Client: The target is a mycobacterial ferrous iron transporter FeoA-like domain-containing protein: MADLAPGTGAQIVAFAPAISADVANRLRHLGFRPGIQVTKLRTAPLGDPSVYRLLGYDTCLRKNEAAQIEIADQHDRVLP

My starting binder is this nanobody: EVQLVESGGGLVQAGGSLRLSCVASGISISNHSMAWYRQPPGNERDWVATITDDTAIYADSVKGRFTVSRDNAKNTLYLQMNSLEPEDTATYYCWDFDAVIWGQGTLVTVSS

The two are predicted to dock like this:
Amino acid sequence: MADLAPGTGAQIVAFAPAISADVANRLRHLGFRPGIQVTKLRTAPLGDPSVYRLLGYDTCLRKNEAAQIEIADQHDRVLP
Amino acid sequence: EVQLVESGGGLVQAGGSLRLSCVASGISISNHSMAWYRQPPGNERDWVATITDDTAIYADSVKGRFTVSRDNAKNTLYLQMNSLEPEDTATYYCWDFDAVIWGQGTLVTVSS
């Protein structure tokens, strides 16, 4: 998810297998879970963190947190 | 004690089929997001499939060959693997997204 272009969206499919339980719990409590659509809005001027929109709200993630979220790229397949 | 225990792994010839089971204890998985991952020998663990309720999502490498399902009465997650290839050789792990726990893994070896 960290490599998502600003202004683009994707569907969450999994967490990275190396994810720590603490990070997994934090992301899950923020609403990051399989099946959720997420949009990357912008990146801070220093290149980190980035702002993501999901479930009608915005939250910030650092690059190392967003990298733990695996996504299905929308332009590689047609999703209903 | 909360745990996930995988079983059903073994040796199979290419083109064959196996069904893996993941039995949960200490928790109910009936409304959880559940996933299968696999770790090929000497490689990193990779995502295979995820199921939430009655909706499943698959990695491109297994789409059309693998089917994830669950039996809520038995508190068990399944992975039906068809048309197996040598590249499918790995230790397969069950993951509960909501409880944030891993299973111990079951080895699948596909011979040519």
């Amino acid at each position: 998810m960290a490599d998502l272009a600003p202004g683009t969206g994707a569907q969450i499919v999994a967490f990275a297998p190396a994810i720590s339980a603490d990070v997994a719990n934090r992301l899950r409590h923020l609403g990051f879970r399989p099946g959720i659509q997420v949009t990357k809005l912008r990146t801070a001027p220093l290149g980190d963190p980035s702002v993501y929109r999901l479930l009608g709200y915005d939250t910030c993630l650092r690059k190392n947190e967003a990298a733990q979220i695996e996504i299905a790229d929308q332009h590689d397949r047609v999703l209903p | 004690e909360v745990q996930l225990v995988e079983s059903g792994g073994g040796l199979v010839q290419a083109g064959g089929s196996l069904r893996l089971s993941c039995v949960a204890s200490g928790i109910s998985i009936s409304n959880h997001s559940m996933a299968w991952y696999r770790q090929p020998p000497g490689n990193e663990r990779d995502w295979v499939a995820t199921i939430t309720d009655d909706t499943a999502i698959y990695a491109d490498s297994v789409k059309g060959r693998f089917t994830v399902s669950r039996d809520n009465a038995k508190n068990t997650l399944y992975l039906q693997m068809n048309s197996l290839e040598p590249e499918d050789t790995a230790t397969y792990y069950c993951w509960d997204f909501d409880a944030v726990i891993w299973g111990q893994g079951t080895l699948v070896t596909v011979s040519s």

Where does it sit?

Consultant: With each chain numbered sequentially, rather than by an antibody scheme, binder F97 in CDR3 lies against target F15, R28, R33 and P34. Binder S33 hydrogen-bonds to target R33, and binder D98 forms a salt bridge with that arginine. Binder Y37 and T50 hydrogen-bond to the backbone of a target strand, while framework side chains cover target V13, A14 and P17. Every structure and outcome here is computed, not measured.

Client: Does F97->I + D98->T enhance binding?

Consultant: No, predicted binding is greatly diminished. Binder F97 had rested against target F15, R28, R33 and P34, and binder D98 had paired with target R33. The mutant cannot be placed reliably, so its contacts are unknown. A ring and a charge disappear together, and this mutant cannot apportion the blame.

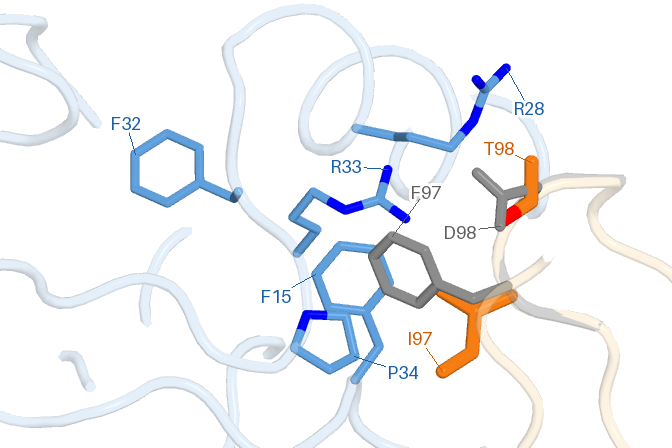
F97->I + D98->T is overlaid on the earlier pose, with old side chains gray, new ones orange, and target F15, R28, R33 and P34 blue. Throughout, dashed lines are the polar contacts of just the one model drawn; the description keeps to bonds found in a majority of the models.

Client: Should I prioritize F97->L alone?

Consultant: No, deprioritize it; predicted binding falls sharply. Again no dependable pose emerges, even with binder D98 intact. Leucine is hydrophobic too, so the surface around target F15 and the two arginines probably needs phenylalanine's broad, flat face.

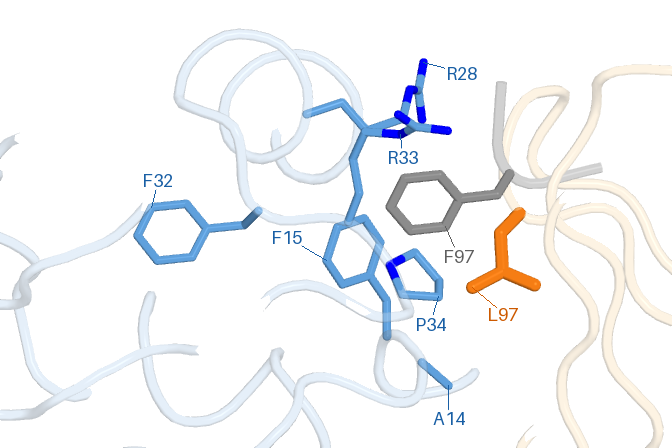
F97->L is shown among target F15, R28, R33 and P34.

Client: How would you tag S33->D: better, worse or tie?

Consultant: Better, by prediction, and it becomes the best design so far. The binder serine's hydrogen bond to target R33 turns into a salt bridge, and contact with target P34 remains. A negative charge facing the arginine plausibly strengthens an existing pairing while adding little bulk.

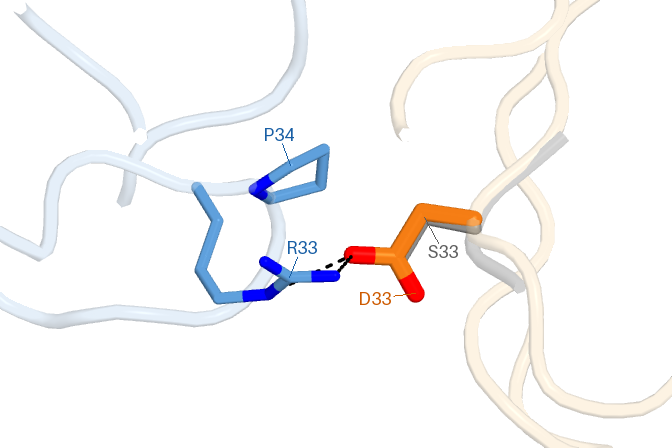
S33->D is shown beside target R33 and P34.

Client: Is binding enhanced by adding D54->T + I57->W?

Consultant: Yes, predicted binding is enhanced, and both changes carry forward. Binder I57 touched only target V13, whereas W57 spreads over target Q11, V13, P34 and G35 and hydrogen-bonds to that glutamine. Binder position 54 has no stable contact before or after. Tryptophan, with its wide ring and hydrogen-bond donor, is the likelier contributor, but neither change is tested alone.

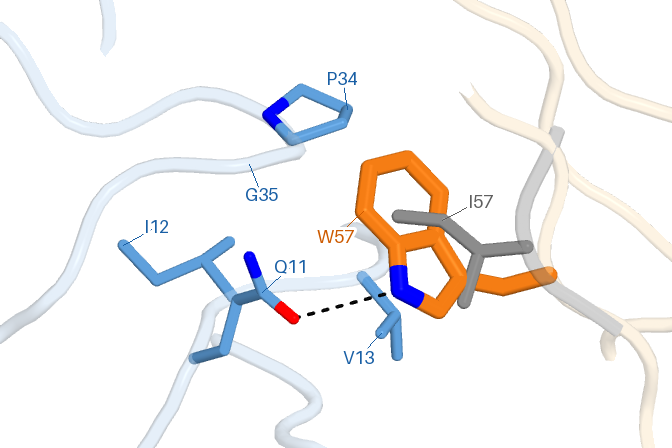
I57->W is shown with target Q11, V13, P34 and G35.

Client: Does D98->S deserve priority?

Consultant: No, expected binding falls below that of the best design so far. Binder S98 makes a backbone hydrogen bond to target R28, but the salt bridge to target R33 is gone. That arginine seems to benefit from a second acidic partner even with binder D33 present.

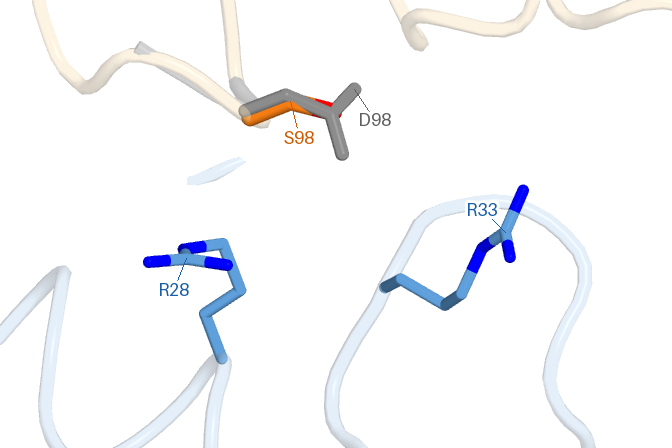
D98->S is shown near target R28 and R33.

Client: Better, worse or tie for V100->Y?

Consultant: Worse, as modelled. Binder V100 sits against target A21 and R28. Tyrosine touches target S20, A21 and A24 and hydrogen-bonds to the backbone of target I19 and A21. Leaving target R28 may cost more than these additions return, though the contacts do not settle it.

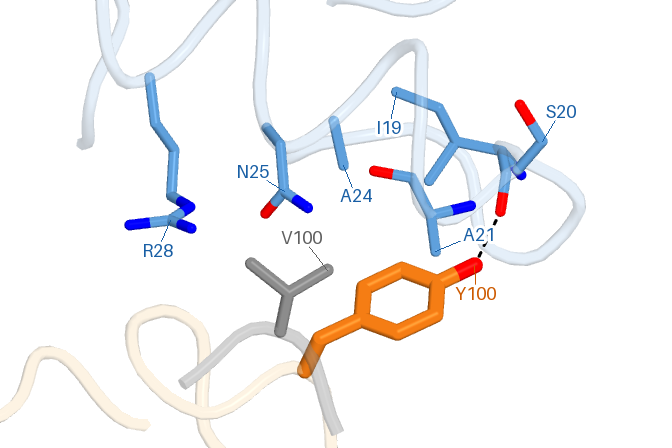
V100->Y is shown with target I19, S20, A21, A24 and R28.

Client: Does T55->W enhance binding?

Consultant: Yes, it is predicted to, making this the best design so far. Binder T55 had no lasting contact, but tryptophan lies along R77, V78 and L79 in the target's C-terminal tail. Binder A56 also gains a backbone-to-backbone hydrogen bond with target V78, binder I51 meets target P80, and binder T50 settles against target V13. The large ring may hold this partly hydrophobic tail alongside CDR2, letting its neighbors engage.

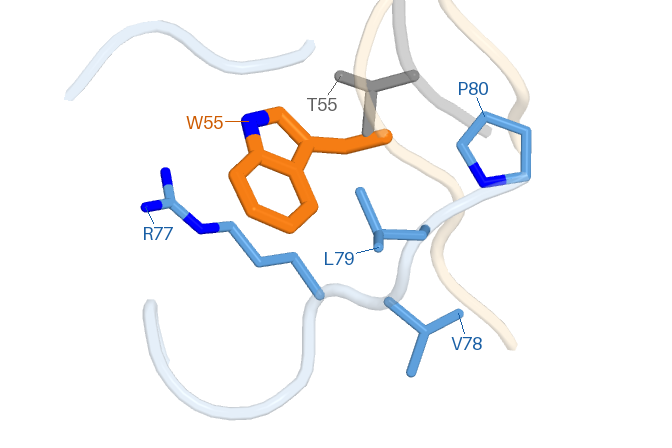
T55->W is shown with target R77, V78, L79 and P80.

Client: Should I prioritize A56->I?

Consultant: No, computed binding falls. Isoleucine keeps the backbone bond to target V78 and adds packing against target V78 and P80. However, binder I51 loses target P80, and binder T52 loses target P34. The extra bulk may displace contacts elsewhere in the loop.

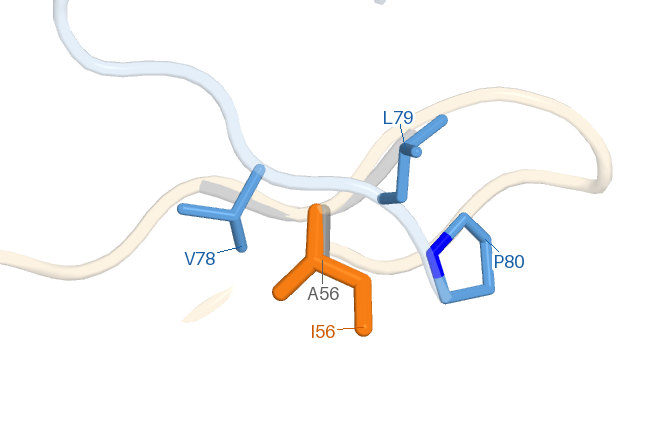
A56->I is shown beside target V78, L79 and P80.

Client: Which tag goes on T50->R?

Consultant: Worse, by a wide predicted margin. Binder T50 hydrogen-bonds to the backbone of target V13 and nestles against target V13 and P34. With arginine, no trustworthy arrangement emerges. A long, charged side chain probably cannot fit where the short threonine does.

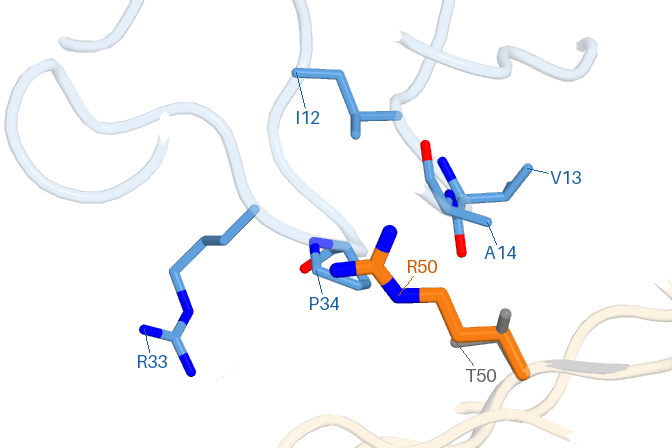
T50->R is overlaid on the earlier pose near target V13, A14, R33 and P34.

Client: Is binding enhanced by F97->A?

Consultant: No, it is greatly diminished in the prediction. Phenylalanine's contacts with target F15, R28, R33 and P34 shrink to a graze of R28. Binder W57 also loses target P34, and binder D98 and V100 lose their contacts with target R28. Together with the leucine result, this suggests the ring anchors the surrounding interface.

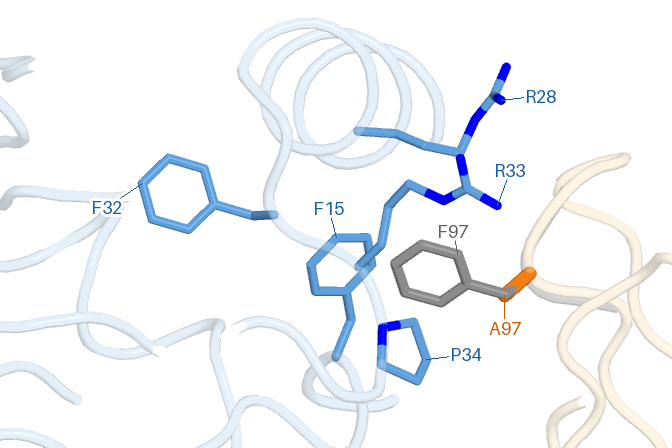
F97->A is shown among target F15, R28, R33 and P34.

Client: Would you prioritize W55->Q?

Consultant: No, modelled binding falls. Glutamine gives up the packing on target R77, V78 and L79 and only brushes target Q11 and G35. Binder W57 loses target R77 as well. Both threonine and glutamine trail tryptophan here, consistent with the tail preferring a large, mostly nonpolar partner.

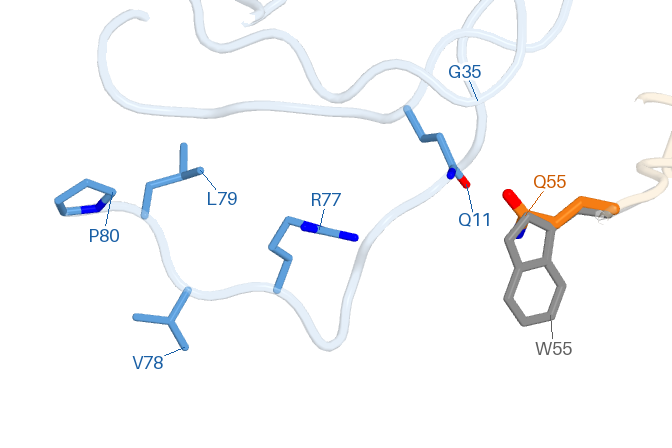
W55->Q is shown with target Q11, G35, R77, V78 and L79.

Client: Is A56->L better, worse or a tie?

Consultant: Worse, by prediction. Leucine retains alanine's backbone bond to target V78 and reaches target V78, L79 and P80. As with isoleucine, though, binder I51 and T52 part from target P80 and P34, respectively. Two differently branched side chains bring the same losses, which points to size as the problem.

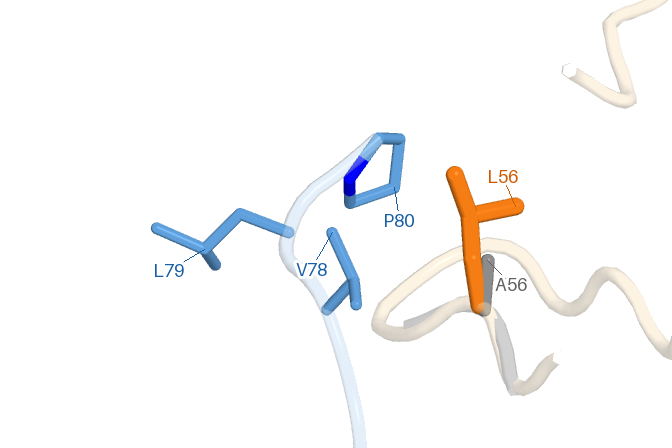
A56->L is shown next to target V78, L79 and P80.

Client: Does T54->F enhance binding?

Consultant: No, predicted binding is essentially unaltered, so binder T54 stays. Either side chain only skims target V78, L79 and P80. An aromatic ring presumably adds little without a surface close enough to lie against.

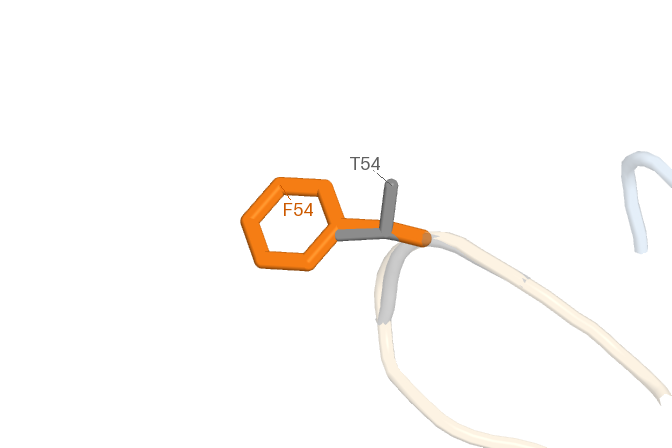
T54->F is shown with no target residue near enough to draw.

Client: Should D33->E + A56->V be a priority?

Consultant: No, expected binding falls. Binder E33 keeps the salt bridge to target R33 and contact with target P34, and also leans on the arginine. Binder V56 keeps its backbone bond and adds packing on target V78 and P80. Meanwhile binder I51 loses target P80, and binder W57 loses target P34. Valine resembles the other enlargements at binder position 56, but the longer acid could also contribute.

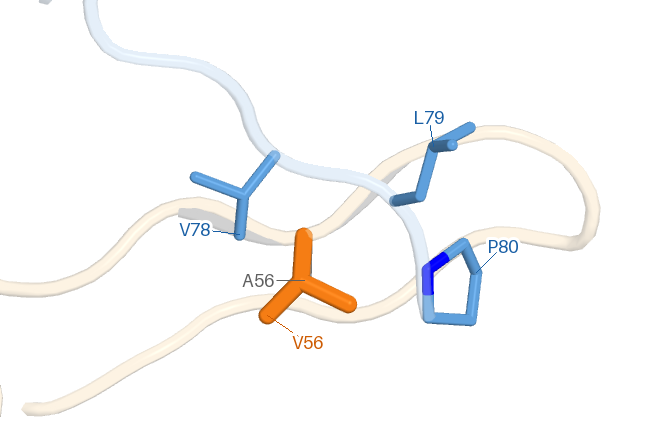
A56->V is shown with target V78, L79 and P80.

Client: How would you tag D98->Y?

Consultant: Worse, as computed. Tyrosine rests on target R28, but gives up aspartate's backbone hydrogen bond there and its salt bridge to target R33. Binder F97 also loses its packing on target R28. Small serine and large tyrosine both fall short, so the missing charge is the likely common cause.

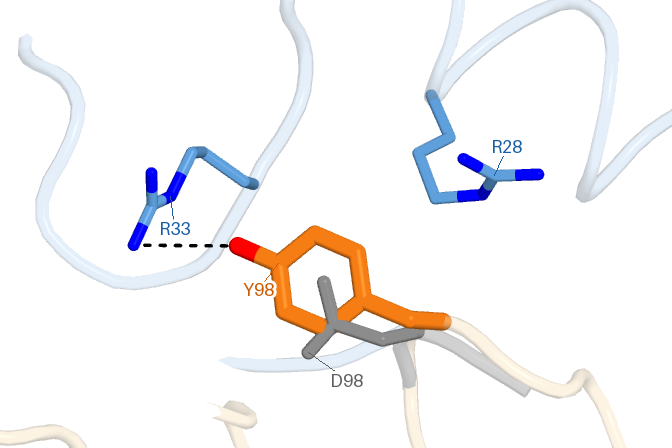
D98->Y is shown beside target R28 and R33.

Client: Is binding enhanced by T52->S?

Consultant: No, it is predicted to be about the same, and binder T52 is kept. Removing the methyl group loses contact with target P34 and leaves only a glancing touch on target P80. That contact seems dispensable, so its loss alone probably does not explain the mutants at binder position 56.

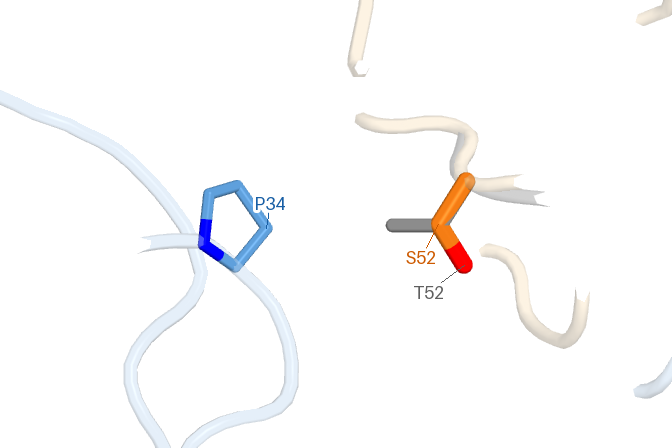
T52->S is shown near target P34.

Client: Should I prioritize Y58->W?

Consultant: No, deprioritize it; predicted binding drops steeply. Binder Y58 lies against target V78, and tryptophan keeps that contact while adding target D76. Binder W57 trades target R77 for H75, binder W55 loses target L79, and binder T52 loses target P34. The larger ring may shift the tail, although these contacts do not fully explain so large a fall.

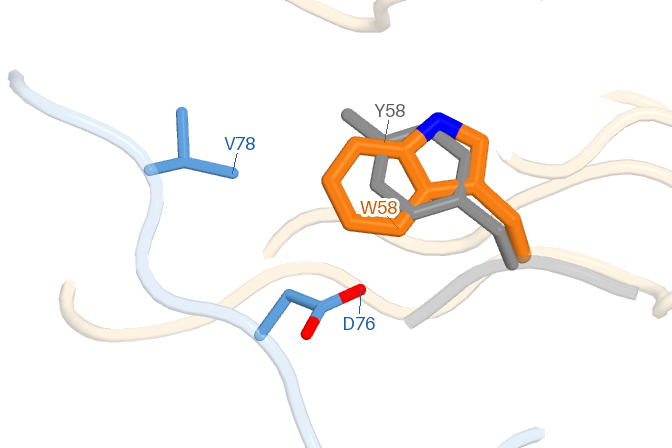
Y58->W is shown with target D76 and V78.

Client: Which design comes out best overall?

Consultant: The one carrying S33->D + D54->T + T55->W + I57->W, which has a confidently modelled interface and is predicted to bind far better than the start: EVQLVESGGGLVQAGGSLRLSCVASGISISNHDMAWYRQPPGNERDWVATITDTWAWYADSVKGRFTVSRDNAKNTLYLQMNSLEPEDTATYYCWDFDAVIWGQGTLVTVSS

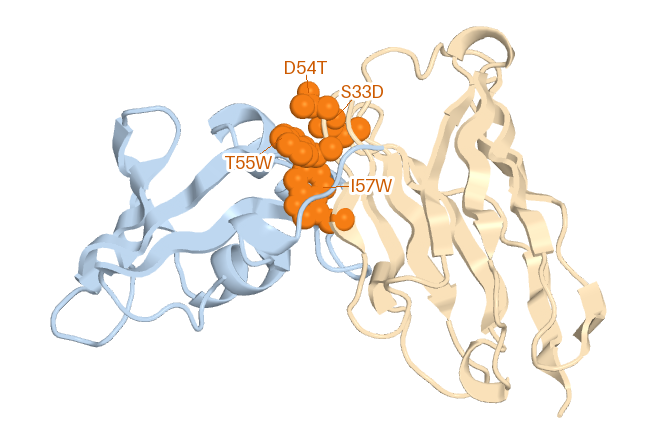
The whole final complex is shown with the target pale blue, the binder pale orange, and side chains that differ from the start as orange spheres.

Client: What does this target want from a binder?

Consultant: The predictions favor phenylalanine at binder position 97, against target F15, R28, R33 and P34, with aspartates at binder positions 33 and 98 sharing target R33. They favor a short polar residue, binder T50, at the backbone of target V13. In CDR2, they favor tryptophan at 55 along the target's tail, and probably at 57 across target Q11 and V13, with a small alanine between them whose backbone pairs with target V78. The framework contacts around target P17 persist, but their importance is untested.

Binder positions 52 and 54 tolerate the changes tried. The predictions argue against removing the ring at binder position 97 or 55, neutralizing 98, putting arginine at 50, or enlarging 56, 58 or 100. Added bulk appears to pay only where it reaches free target surface without disturbing existing contacts.